Side-chain recognition between a nanobody and Ycf54

The starting design is a nanobody (VHH) modelled against the Ycf54 protein of Cyanidiaceae, with all three of its complementarity-determining regions (CDRs) touching the target.

Target sequence, possibly a single domain of the protein: MTIRYYYVLASRDFLLHQEAVEEILRERSQYYLAKSLKKDFALLDAEDFKDYLPTHLAPLNQFMLIVSTDATWIDWLKLRLQYVYKSYFDTDQPILKPKHKSYPI

Starting nanobody: QVQLVESGGGLVQPGGRLRLSCAASGFTFNIILMQWYRQSPGTERELVAAIFIGDGSADYGDSVKGRFTISRDNAKTTVYLEMNSLKPEDTATYYCSASDEDGEYWGRGTQVTVSS

Here is the predicted structure of the unmutated complex.
Amino acid sequence: MTIRYYYVLASRDFLLHQEAVEEILRERSQYYLAKSLKKDFALLDAEDFKDYLPTHLAPLNQFMLIVSTDATWIDWLKLRLQYVYKSYFDTDQPILKPKHKSYPI
Amino acid sequence: QVQLVESGGGLVQPGGRLRLSCAASGFTFNIILMQWYRQSPGTERELVAAIFIGDGSADYGDSVKGRFTISRDNAKTTVYLEMNSLKPEDTATYYCSASDEDGEYWGRGTQVTVSS
């Protein structure tokens, strides 16, 4: 089974410390909870997903990803957040376990 | 279409200082990362320093930590490499690169020579 994950990529400091990012993730989580939806998004360390990244970005350990199966929401994130890289990857191994509890924002 | 121009290289004695500049022009709006690499003849390119354009956070190669500082200007179109306590081992061609959604862009390089 092939799963497509869309993502934005940016520095660890940006994604963990920008107030707008924390608000966006909190609001998305609250929306999913209110609608009883299973989360399809997470904030992840890019180091754990190096094989899916462009080769010129993969050597750096200070990237993080916001990933989702929802392309429209990731497109909206790109428009909302300056200085992020947007792309996607396909995989046959489910890699997404939402980690919002591990990265409190 | 991003163009990168490095400047500030030259000959300096050991223990000396240099400041390199990399000016970006063209469609710079989408740049997320700018970096300095260096290369000596017969060696692979080595990452020297990186800066995330959005928040200014930086990372450094182990061989230059504590001696080199990367920074950016207010317009986020020029990055600098302050090089202090220079050693003969820092002799290399220094290249600026920038990364956006479409890939990476490179400058032509500037020579730094550390010698008596």
């Amino acid at each position: 089974m092939t799963i497509r994950y869309y993502y934005v990529l940016a520095s660890r400091d940006f994604l963990l410390h920008q107030e707008a990012v924390e608000e966006i993730l909190r609001e998305r989580s609250q929306y999913y909870l209110a609608k009883s939806l299973k989360k399809d998004f997470a904030l992840l360390d890019a180091e754990d997903f190096k094989d899916y990244l462009p080769t010129h970005l993969a050597p750096l350990n200070q990237f993080m990803l916001i990933v989702s199966t929802d392309a429209t929401w990731i497109d909206w994130l790109k428009l909302r957040l300056q200085y992020v890289y947007k792309s996607y990857f396909d995989t046959d191994q489910p890699i997404l376990k939402p980690k919002h509890k591990s990265y409190p924002i | 279409q991003v163009q990168l121009v490095e400047s500030g290289g030259g000959l300096v004695q050991p223990g000396g200082r240099l400041r390199l500049s990399c000016a970006a022009s063209g469609f710079t709006f989408n740049i997320i990362l700018m970096q300095w690499y260096r290369q000596s003849p017969g060696t692979e390119r080595e990452l020297v320093a990186a800066i995330f354009i959005g928040d200014g956070s930086a990372d450094y190669g182990d061989s230059v930590k504590g001696r080199f500082t990367i920074s950016r200007d207010n317009a986020k179109t020029t990055v600098y490499l302050e090089m202090n306590s220079l050693k003969p081992e820092d002799t290399a061609t220094y290249y600026c690169s920038a990364s956006d959604e479409d890939g990476e862009y490179w400058g032509r390089g500037t020579q730094v020579t550390v010698s008596s």

Residues are numbered sequentially along each chain, not by an antibody scheme. In CDR1, Ile32 rests against target Tyr83, Val84 and Tyr85, while Leu33 meets target Leu57, Leu60 and Phe63. In CDR2, Phe52 covers target Ala10, Ser11 and Phe63, Asp55 hydrogen-bonds to target Ser11 near the like-charged Asp13, and Asp59 lies against target Gln62. In CDR3, Glu101 forms a salt bridge with target Lys78, and Glu104 touches target His56.

All structures and effects here come from a model's prediction and rating of the interface, not from measurement. Each candidate is made from, and compared with, the working design, meaning the best one so far.

1. Ser99Asn enlarges a CDR3 serine that only grazes target His56. Predicted binding is weaker, and the serine stays. The model finds no reliable pose for the variant, so contacts cannot explain the loss.

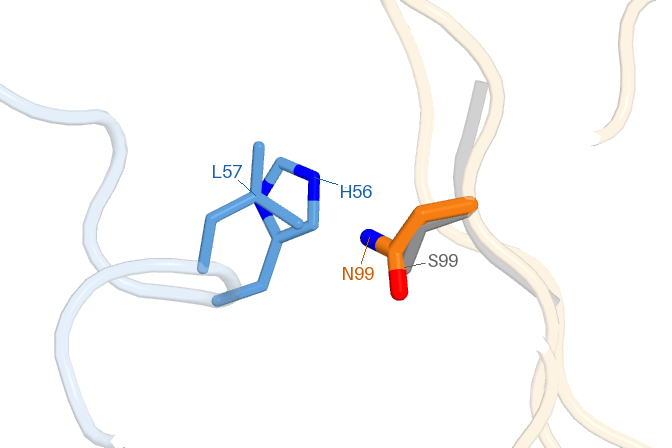
Ser99Asn is laid onto the earlier design's pose, with the old side chain gray, the new one orange, and target His56 and Leu57 blue. The close-ups each come from a single predicted structure, whose polar contacts are dashed; some don't hold up in repeat predictions, and the text doesn't count them.

2. Leu33Tyr puts a phenolic ring in place of the CDR1 leucine that meets target Leu57, Leu60 and Phe63. The candidate underperforms in silico and is set aside. Its placement is uncertain, but a rigid ring with a polar tip may fit this nonpolar patch poorly.

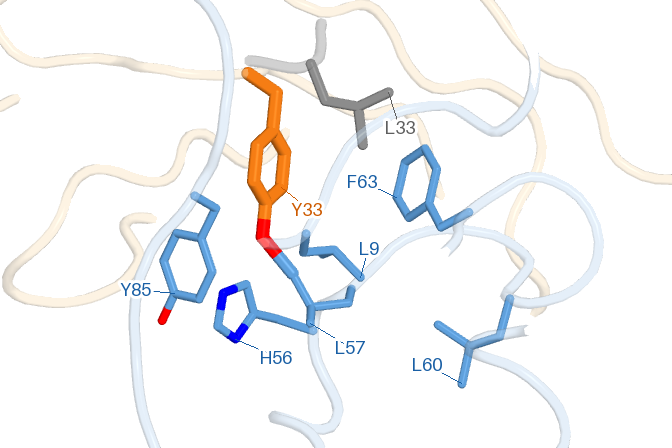
Leu33Tyr is shown with target residues including Leu57, Leu60 and Phe63.

3. Glu101Tyr removes the CDR3 carboxylate that pairs with target Lys78. Computed binding goes down. No dependable structure emerges; plausibly the ring gives up the salt bridge and supplies nothing equivalent.

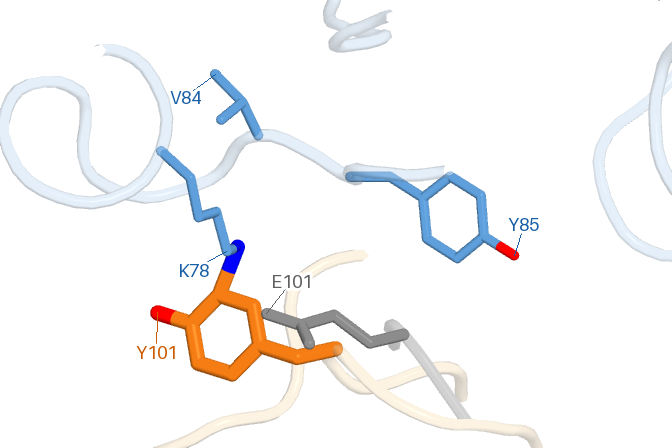
Glu101Tyr appears beside target Lys78, Val84 and Tyr85.

4. Ala58Leu adds hydrophobic bulk to a CDR2 residue in marginal contact with target Gln62. The mutation is predicted to be deleterious. The leucine cannot be positioned with confidence, and the cause remains open.

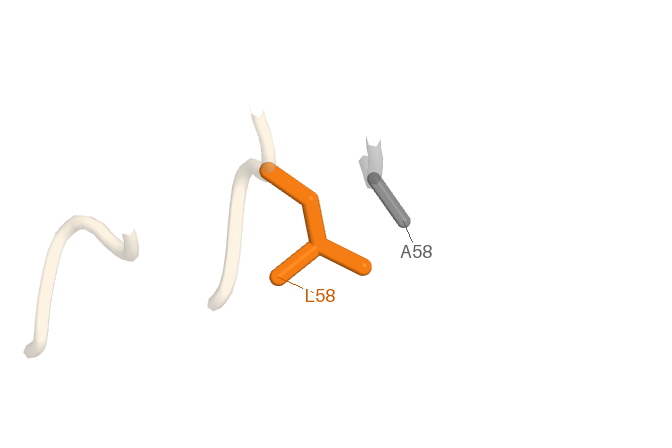
Ala58Leu is shown with no target residue near enough to draw.

5. Asn30Tyr introduces an aromatic ring at a CDR1 position that has no consistent contact with the target. The change is predicted to be neutral and is not adopted. The variant's pose is unresolved, although the result is consistent with a side chain that contributes little to the interface.

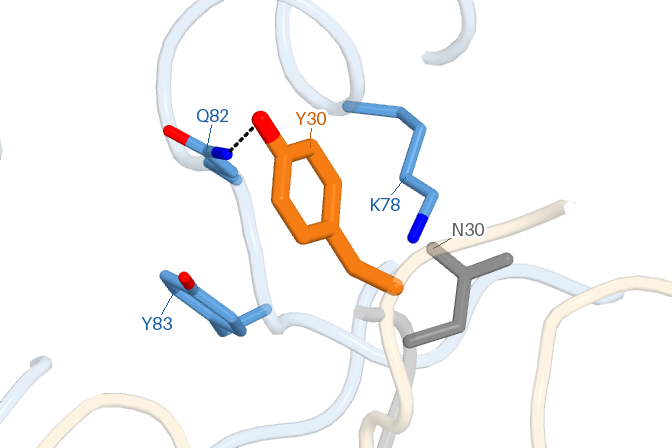
Asn30Tyr is drawn with target Lys78, Gln82 and Tyr83.

6. Glu101Gln exchanges the CDR3 acid paired with target Lys78 for an amide of nearly the same shape. Predicted binding is much stronger, and this candidate becomes the working design. Gln101 hydrogen-bonds to Lys78, lies against target Tyr85 and Lys86, and makes a hydrogen bond to the Lys86 backbone. Elsewhere, binder Phe29 reaches target Gln82, and binder Phe52 adds target Phe14 and Tyr83. Unlike a carboxylate, an amide can both donate and accept hydrogen bonds, which probably lets it engage the lysine and the nearby strand together.

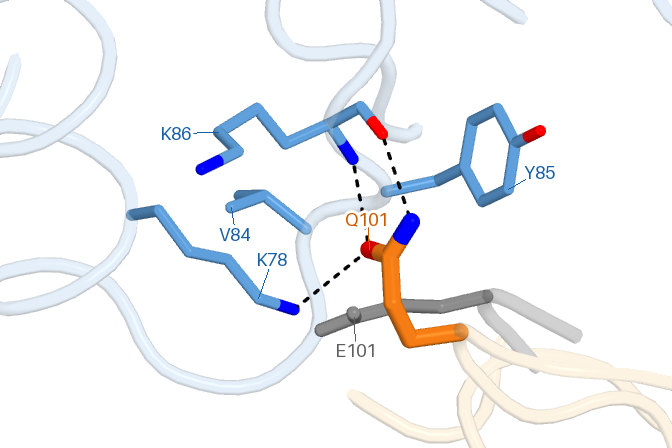
Glu101Gln is shown among target Lys78, Val84, Tyr85 and Lys86.

7. Ile32Val trims one carbon from the CDR1 side chain now resting on target Tyr83 and Tyr85. Computed binding falls sharply. There is no trustworthy pose to inspect, but so large a response suggests that isoleucine's full reach is needed against these tyrosines.

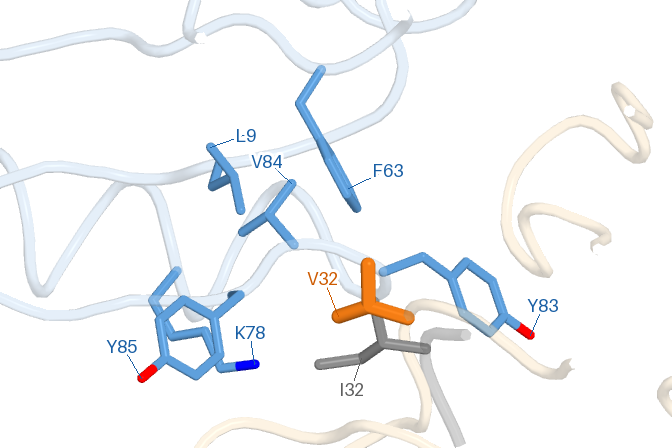
Ile32Val is drawn with target residues including Phe63, Tyr83, Val84 and Tyr85.

8. Gly54Leu adds a side chain where CDR2 just brushes target Tyr83. In silico, the candidate underperforms the working design. Leu54 does contact target Phe14 and Tyr83, and other binder residues gain contacts with target His56, Pro59 and Asn61. However, binder Phe29 leaves Gln82, Ile53 leaves Tyr83, and Asp55 loses its hydrogen bond to the Phe14 backbone. The new contacts appear to be worth less than those they displace.

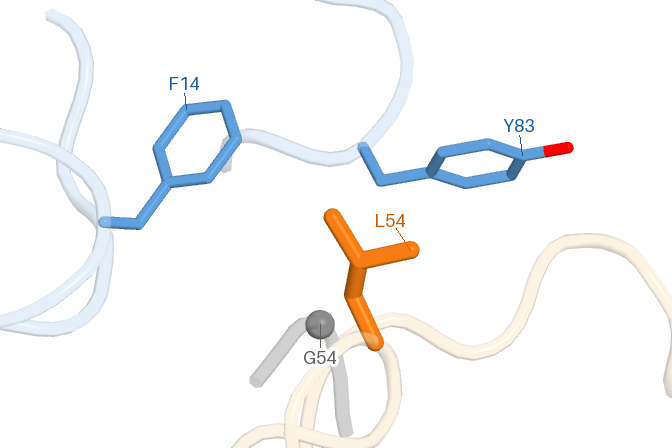
Gly54Leu appears next to target Phe14 and Tyr83.

9. Asp55Leu replaces a CDR2 acid that hydrogen-bonds to target Ser11 and the Phe14 backbone while lying close to the negative Asp13. The mutation is predicted to be strongly deleterious, and the model cannot settle on a pose. Leucine's side chain makes no hydrogen bonds, a cost that likely exceeds any relief of charge repulsion.

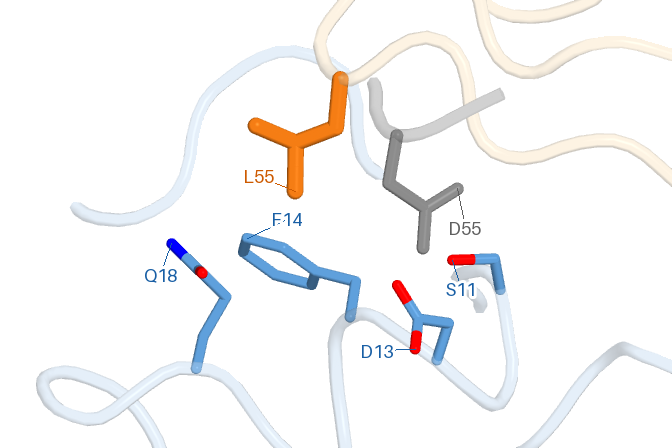
Asp55Leu is shown with target Ser11, Asp13, Phe14 and Gln18.

10. Gln101Asp substitutes a shorter, charged residue for the amide that links target Lys78 with Tyr85 and Lys86. Predicted binding is far weaker. Asp101 forms a salt bridge with Lys78 but lacks the strand contacts, and binder Phe29 and Phe52 lose what they gained with glutamine. Since both acids fare much worse than the amide, engaging the strand seems to matter more than pairing charges.

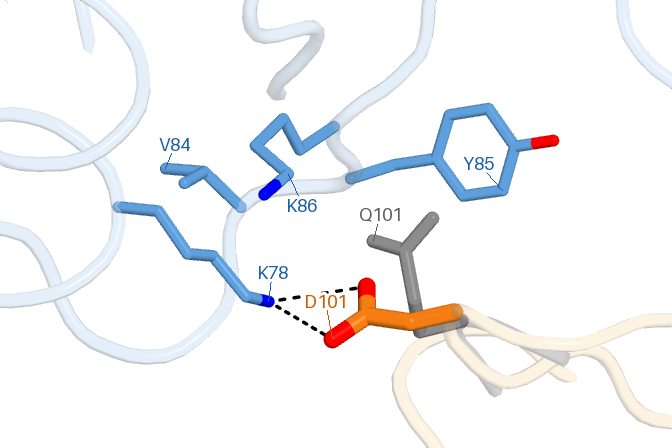
Gln101Asp is drawn beside target Lys78, Val84, Tyr85 and Lys86.

11. Glu104Phe places a ring where a CDR3 glutamate touches and hydrogen-bonds to target His56. Computed binding is essentially unchanged, so the glutamate is retained. Phe104 still lies against His56, without the hydrogen bond. That bond may be worth little, or aromatic contact may compensate for it.

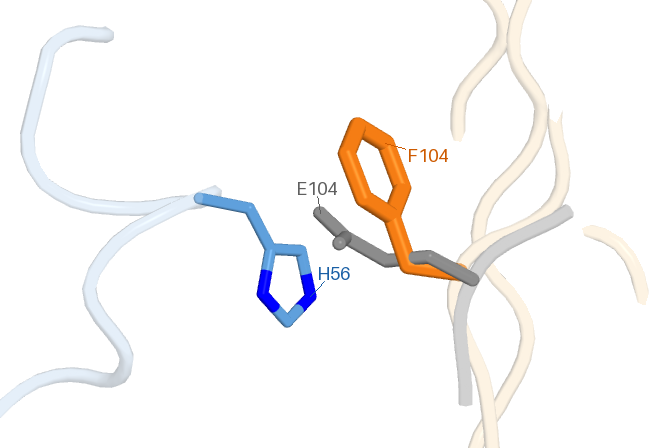
Glu104Phe appears with target His56.

12. Ser57Ile brings a branched, nonpolar group to a CDR2 site in light contact with target Ser11 and Asp13. This candidate underperforms by a wide margin in silico. Its geometry is uncertain, though hydrophobic bulk is plausibly ill suited to these polar neighbours.

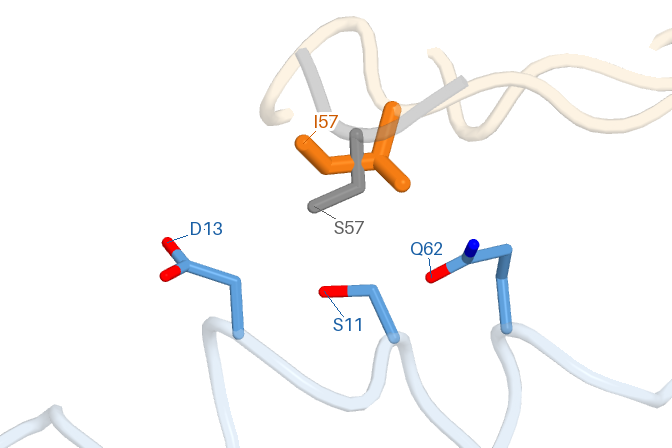
Ser57Ile is shown near target Ser11, Asp13 and Gln62.

13. Ser57Asn gives the same serine, at the fringe of target Ser11 and Asp13, a larger polar replacement. Predicted binding is weaker. Asn57 contacts both residues and hydrogen-bonds to Ser11, yet binder Leu33, Phe52 and Ile53 part from target Phe63, Phe14 and Tyr83, respectively. Both substitutions at this position point toward a need for a small residue, and here a local hydrogen bond apparently comes at the price of nonpolar packing elsewhere.

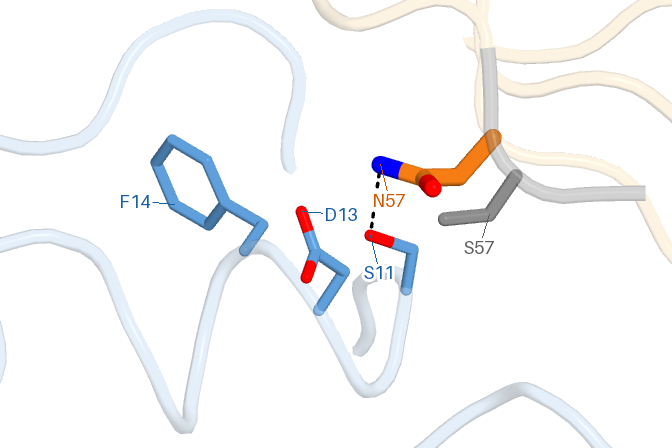
Ser57Asn is drawn with target Ser11, Asp13 and Phe14.

14. Asp59Ser shortens and neutralizes a CDR2 residue that hydrogen-bonds to the backbone of target Asn61 and leans on Gln62. The computed effect is deleterious. Ser59 keeps the Gln62 contact but not the bond. Binder Leu47 picks up target Pro59, while binder Phe29, Leu33 and Phe52 lose Gln82, Leu60 and Phe14, respectively. The aspartate's bond may help hold the nanobody in register.

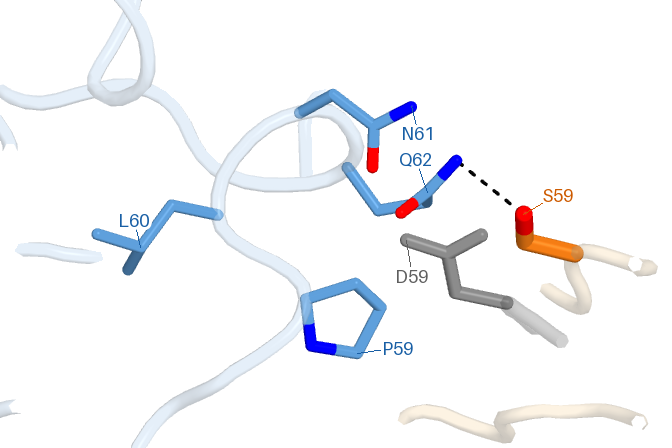
Asp59Ser appears alongside target Pro59, Leu60, Asn61 and Gln62.

15. Phe52Leu removes the CDR2 ring that spans target Ala10, Ser11, Phe14, Phe63 and Tyr83. Computed binding drops steeply, and no arrangement is predicted with confidence. Leucine probably lacks the broad, flat surface needed to cover this aromatic-rich site.

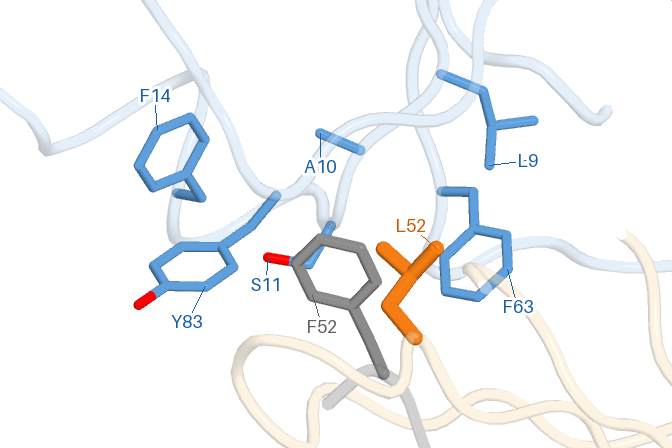
Phe52Leu is shown among target Leu9, Ala10, Ser11, Phe14, Phe63 and Tyr83.

16. Gln101Trp sets a bulky indole in place of the amide bonded to target Lys78 and the Lys86 backbone. Predicted binding is much weaker. The complex is too uncertain for its contacts to be read. As with tyrosine earlier, a large ring seems a poor substitute for a slender, flexible chain with a polar end.

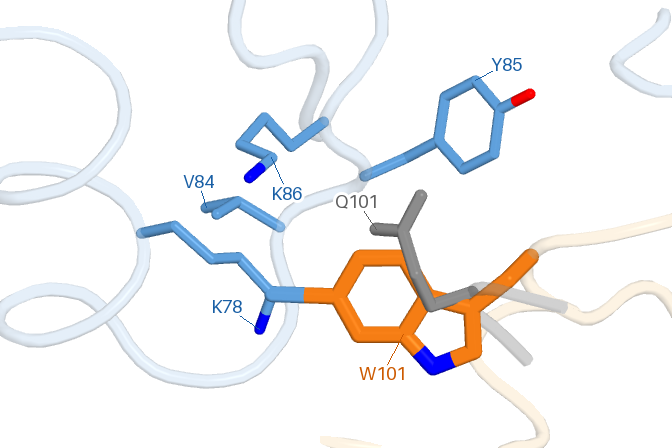
Gln101Trp is drawn with target Lys78, Val84, Tyr85 and Lys86.

17. Leu33Met swaps the branched CDR1 residue, which in the working design touches target Leu60 and Phe63, for a longer unbranched one. Computed binding goes up, and the mutation is carried forward. Met33 keeps both partners and also reaches target Leu57 and Ala58. Binder Gln35 and framework Leu47 close onto target Ala58, and binder Phe29 adds a backbone hydrogen bond to target Gln82. In exchange, binder Ala50, Phe52 and Glu104 give up packing against Leu60, Phe63 and His56, respectively. Flexible methionine likely follows this nonpolar loop more closely than leucine or a rigid tyrosine can.

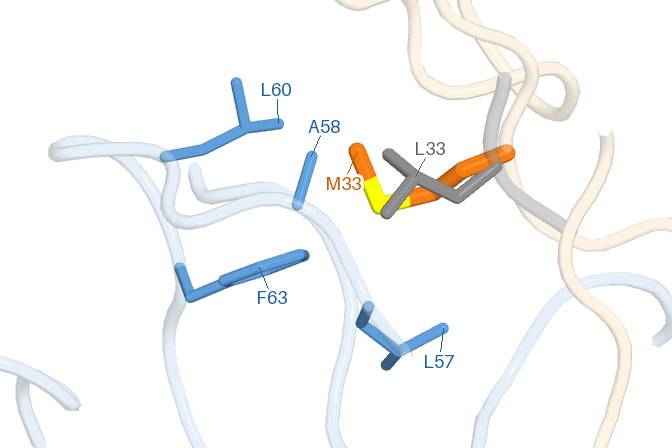
Leu33Met appears with target Leu57, Ala58, Leu60 and Phe63.

18. Gly54Pro constrains the CDR2 backbone at a glycine that only skims target Phe14 and Tyr83. The candidate underperforms in silico and is not kept. Pro54 contacts Tyr83, but the nanobody shifts. Binder Met33 trades target Leu60 for Leu9, binder Tyr37 engages target His56, and binder Phe29 loses its hold on Gln82. Together with the leucine result, this suggests that glycine's small size or backbone freedom helps the loop to seat.

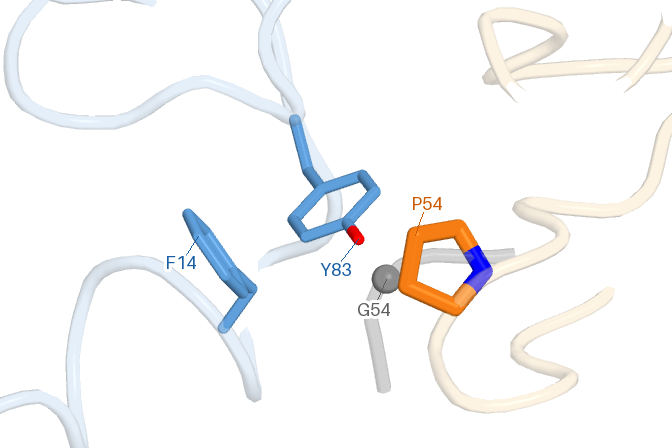
Gly54Pro is shown beside target Phe14 and Tyr83.

The best design overall is Leu33Met + Glu101Gln. Its predicted binding is much stronger than that of the starting design, and its interface is modelled with moderate confidence.

Final nanobody: QVQLVESGGGLVQPGGRLRLSCAASGFTFNIIMMQWYRQSPGTERELVAAIFIGDGSADYGDSVKGRFTISRDNAKTTVYLEMNSLKPEDTATYYCSASDQDGEYWGRGTQVTVSS

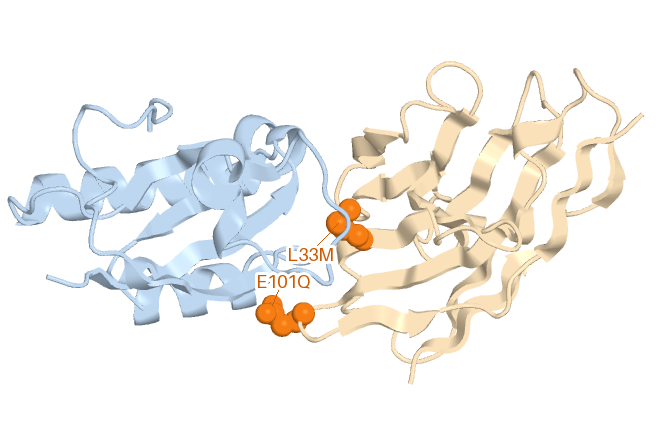
The whole final complex is shown with the target pale blue, the binder pale orange, and the side chains changed by Leu33Met + Glu101Gln as orange spheres.

Against this target, the predictions favor a closely fitted nonpolar core. Binder position 32 does better with isoleucine than valine against target Tyr83 to Tyr85. Position 33 prefers flexible methionine along target Leu57, Ala58, Leu60 and Phe63, and position 52 prefers an aromatic ring across target Ala10, Ser11, Phe14 and Tyr83.

Around that core, the predictions favor polar side chains that reach the target's backbone. Binder Gln101 bonds to the Lys86 backbone while also engaging Lys78, Asp55 bonds to that of Phe14, and Asp59 to that of Asn61. In the final model, Ser99 does likewise with target His56. Small residues are preferred at binder positions 54, 57 and 58, whereas the aromatic substitutions at 30 and 104 make little difference.

The changes to avoid, by these predictions, are acids or large rings at 101, tyrosine at 33, smaller side chains at 32 and 52, loss of the aspartates at 55 and 59, and added bulk at 54, 57, 58 or 99. A new local contact is no guarantee of stronger predicted binding, because it has to be weighed against whatever the rest of the interface gives up.